The target is a GntR family transcriptional regulator from Gleimia, possibly just one domain of it.

Target sequence: MPFPANNTSFSKADFVYQQIQQEILSGELVPGDRLVLDRLARKYGVSAVPVREAIRRLEAQNLVDFTRNVGAVVTAVSQEDLLASFETLAVIEAYVTGISVQRLSDSEISEAEQLNEQMREVVKRNFSSQKFSELNARFHRLLASRCTNPRLAMHLQQEWDHHAIQRFSNHGYNLEWCVRSVAEHDEILKLIREREASHKIEAYCRAHNLRVIKQVNLQNSLES

Starting binder sequence: SKKLEKLKKLIVEFLEKKPNFKLFQEIMKILKKTDDSKLVIEVYKFYKKEKKKYKKKYKKLGEDRVVRLIEFYFNYFFYFLLMIFF

In silico complex, binder last:
Amino acid sequence: MPFPANNTSFSKADFVYQQIQQEILSGELVPGDRLVLDRLARKYGVSAVPVREAIRRLEAQNLVDFTRNVGAVVTAVSQEDLLASFETLAVIEAYVTGISVQRLSDSEISEAEQLNEQMREVVKRNFSSQKFSELNARFHRLLASRCTNPRLAMHLQQEWDHHAIQRFSNHGYNLEWCVRSVAEHDEILKLIREREASHKIEAYCRAHNLRVIKQVNLQNSLES
Amino acid sequence: SKKLEKLKKLIVEFLEKKPNFKLFQEIMKILKKTDDSKLVIEVYKFYKKEKKKYKKKYKKLGEDRVVRLIEFYFNYFFYFLLMIFF
Repeated sequence: MPFPANNTSFSKADFVYQQIQQEILSGELVPGDRLVLDRLARKYGVSAVPVREAIRRLEAQNLVDFTRNVGAVVTAVSQEDLLASFETLAVIEAYVTGISVQRLSDSEISEAEQLNEQMREVVKRNFSSQKFSELNARFHRLLASRCTNPRLAMHLQQEWDHHAIQRFSNHGYNLEWCVRSVAEHDEILKLIREREASHKIEAYCRAHNLRVIKQVNLQNSLES
Repeated sequence: SKKLEKLKKLIVEFLEKKPNFKLFQEIMKILKKTDDSKLVIEVYKFYKKEKKKYKKKYKKLGEDRVVRLIEFYFNYFFYFLLMIFF
């Protein structure tokens, strides 16, 4: 898709970055595919400069490896890398949430409760995994929004971006998971309203986040 | 189960016809609508088993990009499995 002519706040590099990212996530570009600068520049209707910038950004996010004498190649992501990424996010987010929620105002806690009620409505009515995913992301970002440690906030944002990149655009939630998530969010909100200690809220959030990894690892261990 | 056998057939078709995103999306639509997490796990296990056969077949045919594509969709499906429980 060519770069739009009337862009006032969206750079050519941002456009190229998003297009290549989308092609990687959709499978139009697969691991091992080589990214050729002049071919991409022609495809998107831009010069090589914004293409190089987009590729540097993709490399920084581990979607592309730059290999001397080969150039830019789409990165293969192993299941071990995916599990490591989930564990990293689970740990950082749980810690940040535990300290952040101590600083939430009553109105922010009410906003988080309203987001969970909207998620409950999505599950009960015309289910949309896309809408649930959007609300779920807003819920967790709100709970983490009062972290005053800028290095933790930066690392959490990087992990959220990494996960968003590795998710396919089809929003992979099923109904059973969404029902369970709403119930677990209710428990998190209860702990927040009861003013539980940060480490207790962190431990619950961490167990919630890691539940999937433990289940998958246990099943793989029993099967082998 | 009727759903499991349908999904197994779709997975074989997906691997036999050189994997593509449209067929994968069809499989994922069915999985997204189910509330049976055991079904999702069984489909993942079936794909894991079948991909070994088809990767070997396509390697012998010199179809290295198809082999990478099979592995790409296996990792996509693995990530989906993680997301339904996360």

Every structure and every effect on binding described here is a computer prediction, not a measurement.

Q: What happens when the binder's asparagine 75 goes to tyrosine and leucine 82 to arginine?

A: The pair is predicted to be damaging, so the starting sequence remains the working design. Both mutations put larger side chains on helix 4, and one adds a charge. Neither sequence is placed reliably on the target, so contacts cannot say which mutation is responsible.

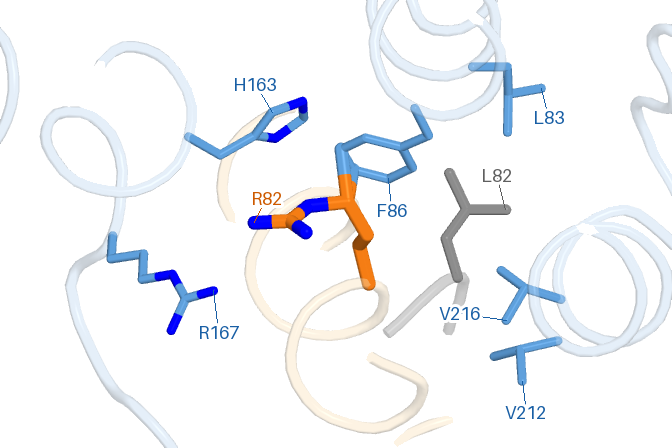
Leucine 82 to arginine near target Leu83, Phe86 and Arg167, with the old side chain gray, the new one orange and target residues blue. Each close-up shows one of several predicted models, with close polar atoms joined by dashes; only those that persist from model to model count as bonds in the text.

Q: What about phenylalanine 74 to alanine?

A: The mutation is predicted to be tolerated, and is not kept. It takes an aromatic ring off helix 4, but the binder's position is uncertain with or without it.

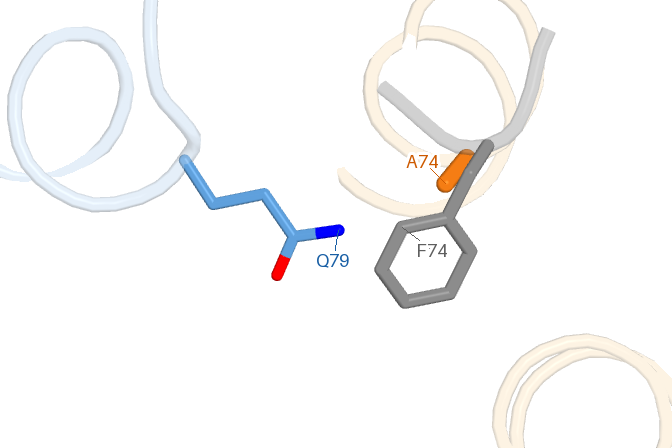
Phenylalanine 74 to alanine, with target Gln79.

Q: How does phenylalanine 85 to isoleucine fare?

A: The modelled interaction is about the same, and the working design stands. The end of helix 4 stays hydrophobic, with no dependable contacts to compare.

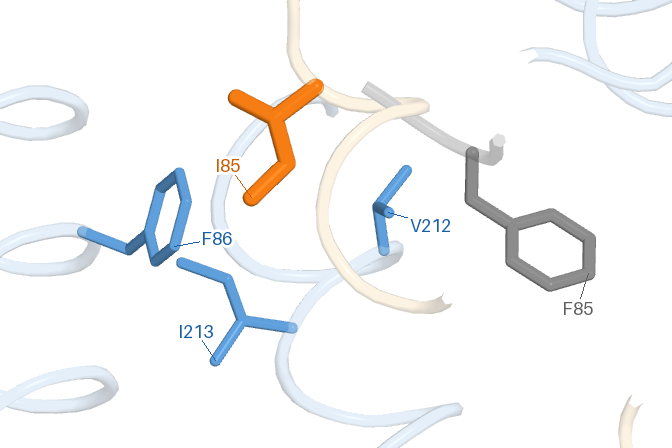
Phenylalanine 85 to isoleucine, the old binder laid onto the new pose, with target Phe86, Val212 and Ile213.

Q: What does tyrosine 73 to lysine do?

A: It makes little difference to predicted binding and is dropped. A flexible, positive side chain replaces a ring on helix 4, and the binder still has no settled position.

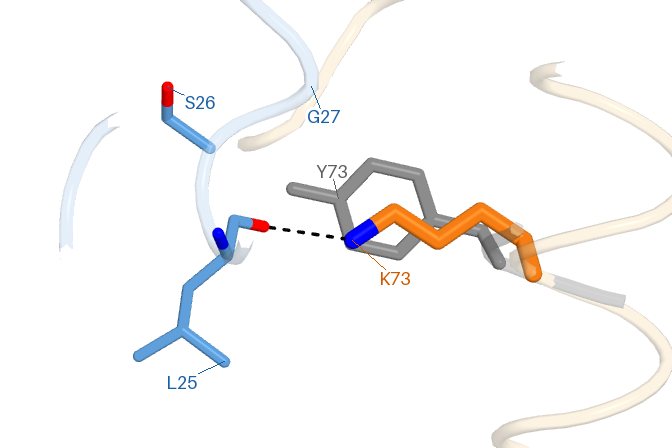
Tyrosine 73 to lysine, with target Leu25, Ser26 and Gly27.

Q: And leucine 81 to isoleucine?

A: This is predicted to be neutral, so Leu81 stays. The two side chains differ mainly in where they branch, and neither gives helix 4 a clear placement.

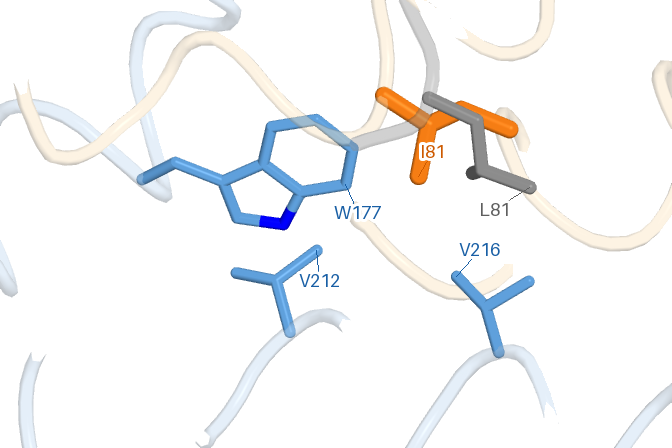
Leucine 81 to isoleucine, with target Trp177, Val212 and Val216.

Q: What comes of threonine 34 to asparagine?

A: Predicted binding is essentially unchanged, and the mutation is left behind. One small polar residue replaces another in the loop after helix 2, and the docking remains unresolved.

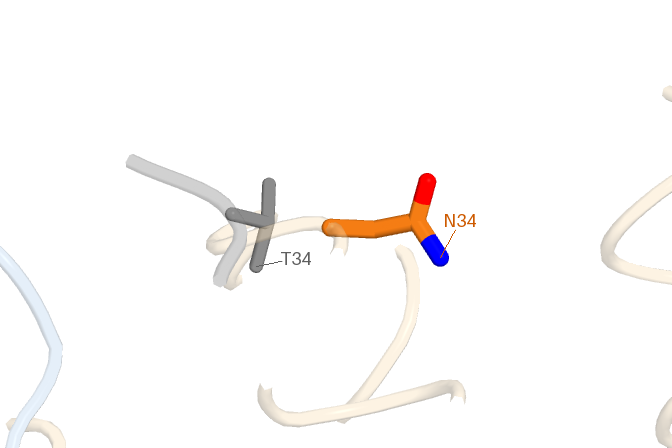
Threonine 34 to asparagine, with no target residue close enough to draw.

Q: What follows from arginine 65 to leucine together with phenylalanine 78 to asparagine?

A: The result is a poorer predicted binder and is discarded. Helix 4 loses a charge at one site and a hydrophobic ring at the other. The two effects cannot be separated, and there is no trustworthy model to explain them.

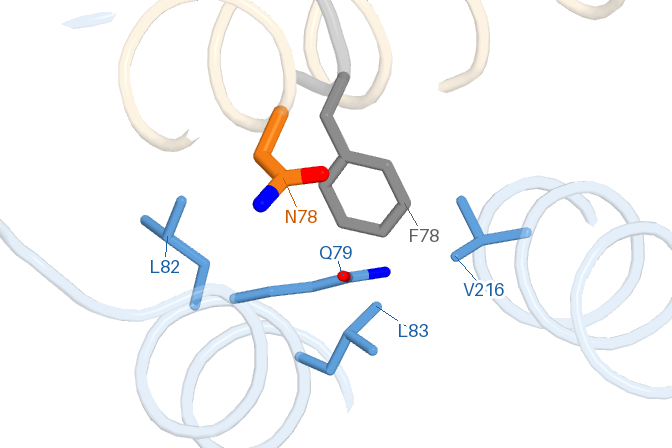
Phenylalanine 78 to asparagine, with target Gln79, Leu82, Leu83 and Val216.

Q: How does the design respond to tyrosine 79 to alanine?

A: The modelled interaction gets stronger, and this becomes the working design. The binder now takes a well-defined position, with its Ala79 against the target's Phe168. A plausible reading is that tyrosine is too bulky for this face of helix 4, whereas a methyl group lets the helix settle against the target's ring.

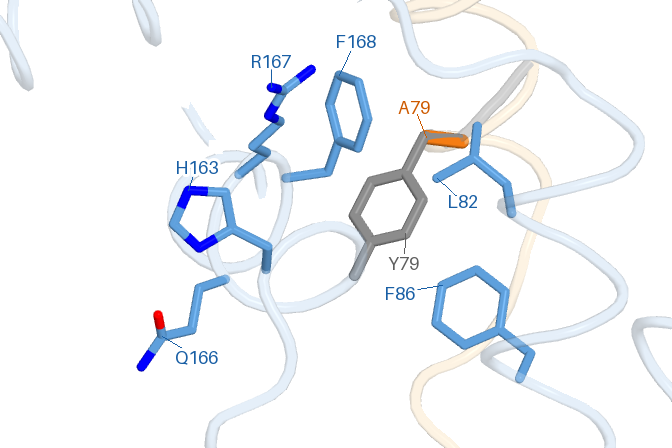
Tyrosine 79 to alanine, with target Leu82, Phe86, Arg167 and Phe168.

Q: What is the effect of phenylalanine 80 to tyrosine?

A: It is predicted to be damaging, and Phe80 stays. That ring, on helix 4, rests against Tyr173 and Asn174 in a target loop, and with tyrosine the binder loses its defined position. The added hydroxyl may lack room there, or may be buried without a hydrogen-bond partner.

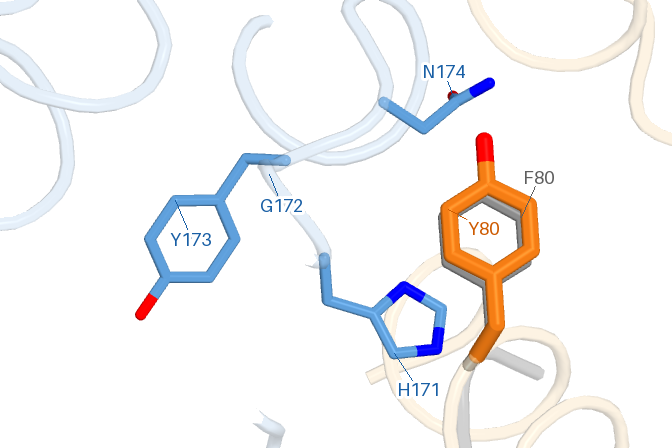
Phenylalanine 80 to tyrosine, with target His171, Gly172, Tyr173 and Asn174.

Q: What about tyrosine 44 to alanine?

A: The modelled interaction gets weaker, so the mutation is rejected. Tyr44, on helix 3, hydrogen-bonds to the target's Asn220, which an alanine side chain cannot do, and the placement becomes uncertain. Losing that bond may be the cause, though the ring could also support the binder's own fold.

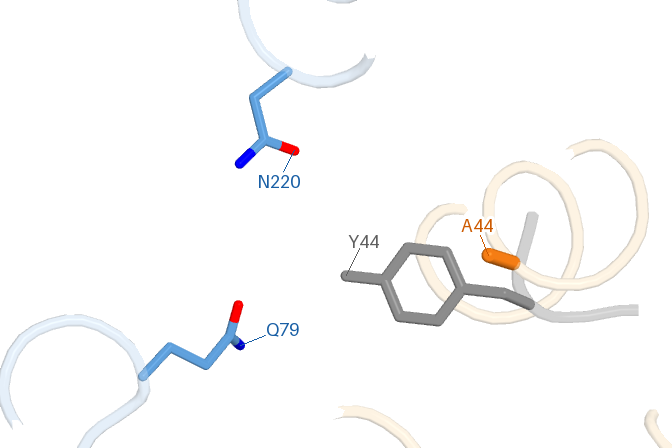
Tyrosine 44 to alanine, with target Gln79 and Asn220.

Q: What happens with phenylalanine 78 to leucine plus isoleucine 84 to serine?

A: This is a better predicted binder, and both helix 4 mutations join Ala79 in the working design. Leu78 covers the same target residues as the ring it replaces: Gln79, Leu82, Leu83 and Val216. Ile84 only grazes the target's Tyr173, whereas Ser84 lies against its Trp177 and forms a backbone hydrogen bond to its Ser181.

Elsewhere, binder Phe80 gains contact with target His171 and Gly172, and binder Met83 with target Phe86. Binder Asn75 loses its hydrogen bond to target Gln79, and binder Leu82 leaves target Val212. Smaller side chains may let the helix reseat, but neither mutation can be credited alone.

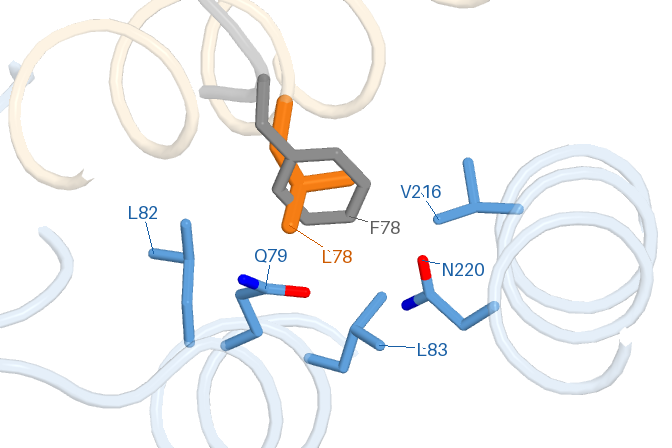
Phenylalanine 78 to leucine, with target Gln79, Leu82, Leu83 and Val216.

Q: How do lysine 32 to histidine and arginine 68 to tyrosine fare together?

A: They give a far poorer predicted binder and are not kept. In the working design, Lys32 on helix 2 hydrogen-bonds to the backbone of target His171, and its own backbone pairs with that of target Leu175. Arg68 on helix 4 forms a salt bridge with target Asp33, hydrogen-bonds to the backbone of Pro31 and lies against Pro31 and Gly32.

The variant has no reliable placement. Long, positive side chains probably suit these acidic and backbone oxygens better than rings do, though each mutation's share is unknown.

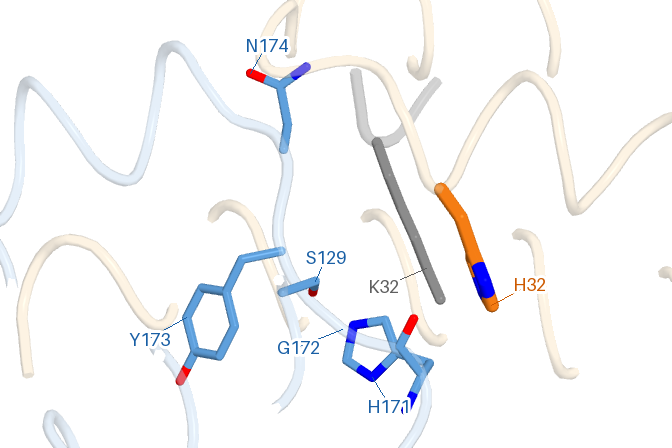
Lysine 32 to histidine, the variant laid onto the earlier design's pose, with target His171, Gly172, Tyr173 and Asn174.

Q: What does phenylalanine 74 to glutamate do?

A: It is predicted to be advantageous, and Glu74 is carried forward. Phe74 sits against the target's Gln79, which the glutamate only brushes. Meanwhile Phe21, Phe24 and Lys32 on the binder's helix 2 come into contact with target His171.

The local contact does not explain the gain, though a charged residue may suit this polar spot on helix 4. Alanine here made no difference in the earlier, unsettled design, so removing the ring is not always enough.

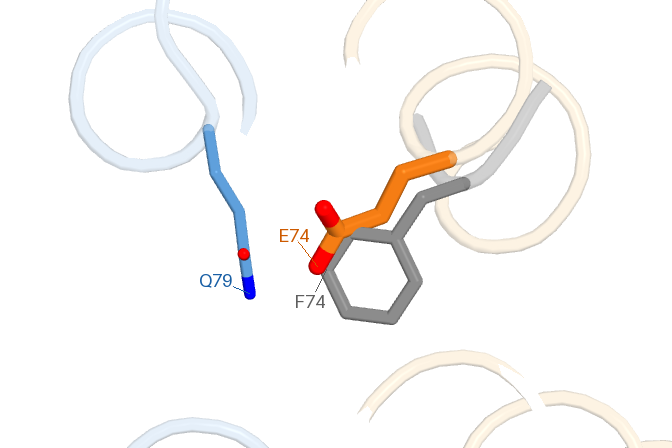
Phenylalanine 74 to glutamate, with target Gln79.

Q: What comes of phenylalanine 86 to methionine?

A: The modelled interaction gets weaker, and the working design is unchanged. The binder's last residue, Phe86, nestles against target Phe86, Leu89, Ala90 and Asn209, while its backbone hydrogen-bonds to target Asn136 and His140. Methionine keeps only the contacts with target Phe86 and Leu89. The flexible side chain may hold the end of the chain less well in this design.

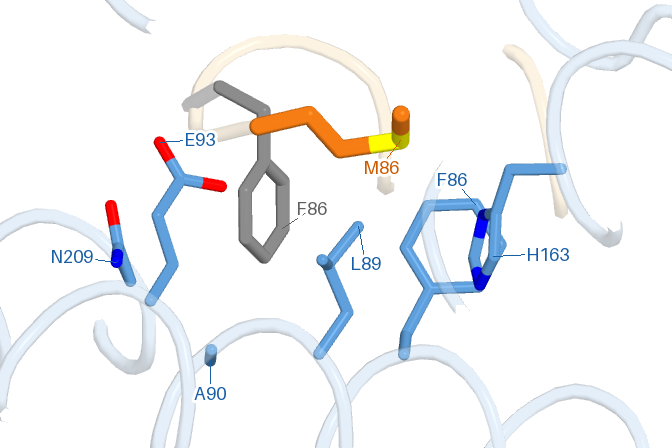
Phenylalanine 86 to methionine, with target Phe86, Leu89, Ala90 and Asn209.

Q: And phenylalanine 85 to glycine?

A: This makes a better predicted binder, which becomes the working design. Phe85 contacts target Trp177, His208, Asn209 and Val212, with a backbone hydrogen bond to Asn209, whereas Gly85 merely skims His208 and Asn209. Binder Phe80 now reaches target Trp177, and binder Glu71 gains a backbone hydrogen bond to target Gln79. Binder Tyr44 loses a hydrogen bond to that glutamine, and binder Val40 leaves target Asn174.

More contact at one residue therefore need not mean a better prediction. Glycine may relieve crowding or let the chain end bend, which the bulky isoleucine tried earlier would not readily do.

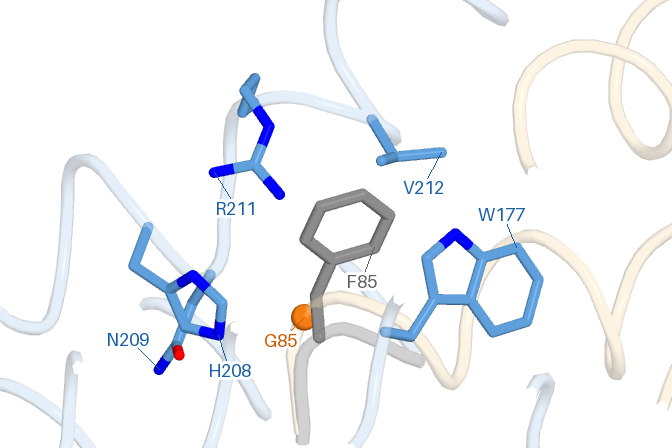
Phenylalanine 85 to glycine, with target Trp177, His208, Asn209 and Val212.

Q: What follows from phenylalanine 21 to methionine with lysine 32 to alanine?

A: This helix 2 pair is predicted to be damaging and is set aside. Met21 keeps the contact with target Ser26 but loses His171. Ala32 retains the backbone pairing with target Leu175 but lacks lysine's hydrogen bond to the His171 backbone.

Binder Ile41 gains contact with target Trp177 and Gln219, and binder Tyr44 bonds to target Gln79 again. However, binder Val40, Leu69 and Glu71 lose their links to target Trp177, Gly27 and Gln79, respectively. A looser hold on His171 may explain the decline, but both mutations contribute to that loss of contact.

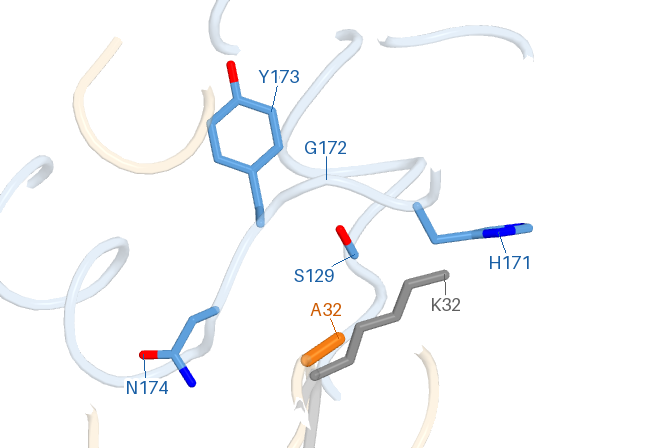
Lysine 32 to alanine, with target His171, Gly172, Tyr173 and Asn174.

Q: What does phenylalanine 86 to methionine do with Gly85 beside it?

A: Here it is predicted to be tolerated, with no gain, so phenylalanine stays. Methionine again touches target Phe86 and Leu89 and loses Ala90 and Asn209, but this time the backbone hydrogen bonds to target Asn136 and His140 survive. Comparing the two rounds suggests that those bonds matter more than the ring's extra contacts, and that glycine may help preserve them.

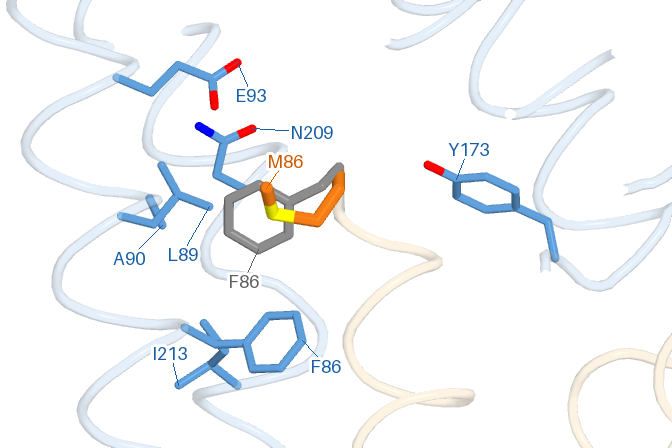
Phenylalanine 86 to methionine, with target Phe86, Leu89, Ala90 and Ile213.

The best design overall carries Glu74, Leu78, Ala79, Ser84 and Gly85. It is a far better predicted binder than the starting sequence, and its interface is modelled with confidence.

Final sequence: SKKLEKLKKLIVEFLEKKPNFKLFQEIMKILKKTDDSKLVIEVYKFYKKEKKKYKKKYKKLGEDRVVRLIEFYENYFLAFLLMSGF

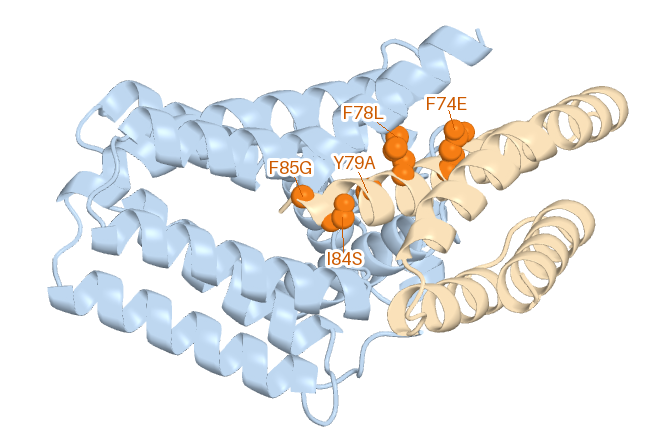
The final complex, with the target pale blue, the binder pale orange and side chains that differ from the start as orange spheres.

Against this target, the predictions favor a helix 4 with a hydrophobic face that is not overloaded with bulk. Binder Leu78, Leu81, Leu82 and Met83 cover the surface around target Leu83, Phe86, Trp177, Val212 and Ile213, while Phe72 and Tyr76 meet target Leu25 and Phe168. Small residues are favored at binder position 79, facing target Phe168, and at 85, as are serine at 84 alongside Leu78 and glutamate at 74. Position 80 prefers phenylalanine against the target loop from His171 to Asn174. Position 86 suits a large hydrophobic residue, most dependably phenylalanine, with its backbone bonded to target Asn136 and His140.

Around this core, the predictions favor keeping binder Arg65 and Arg68 opposite target Asp33, and binder Phe21 and Lys32 at target His171, although these were changed only in paired mutations. They argue against tyrosine at 79 or 80, alanine at 44, tyrosine at 75 combined with arginine at 82, and asparagine at 78 combined with leucine at 65.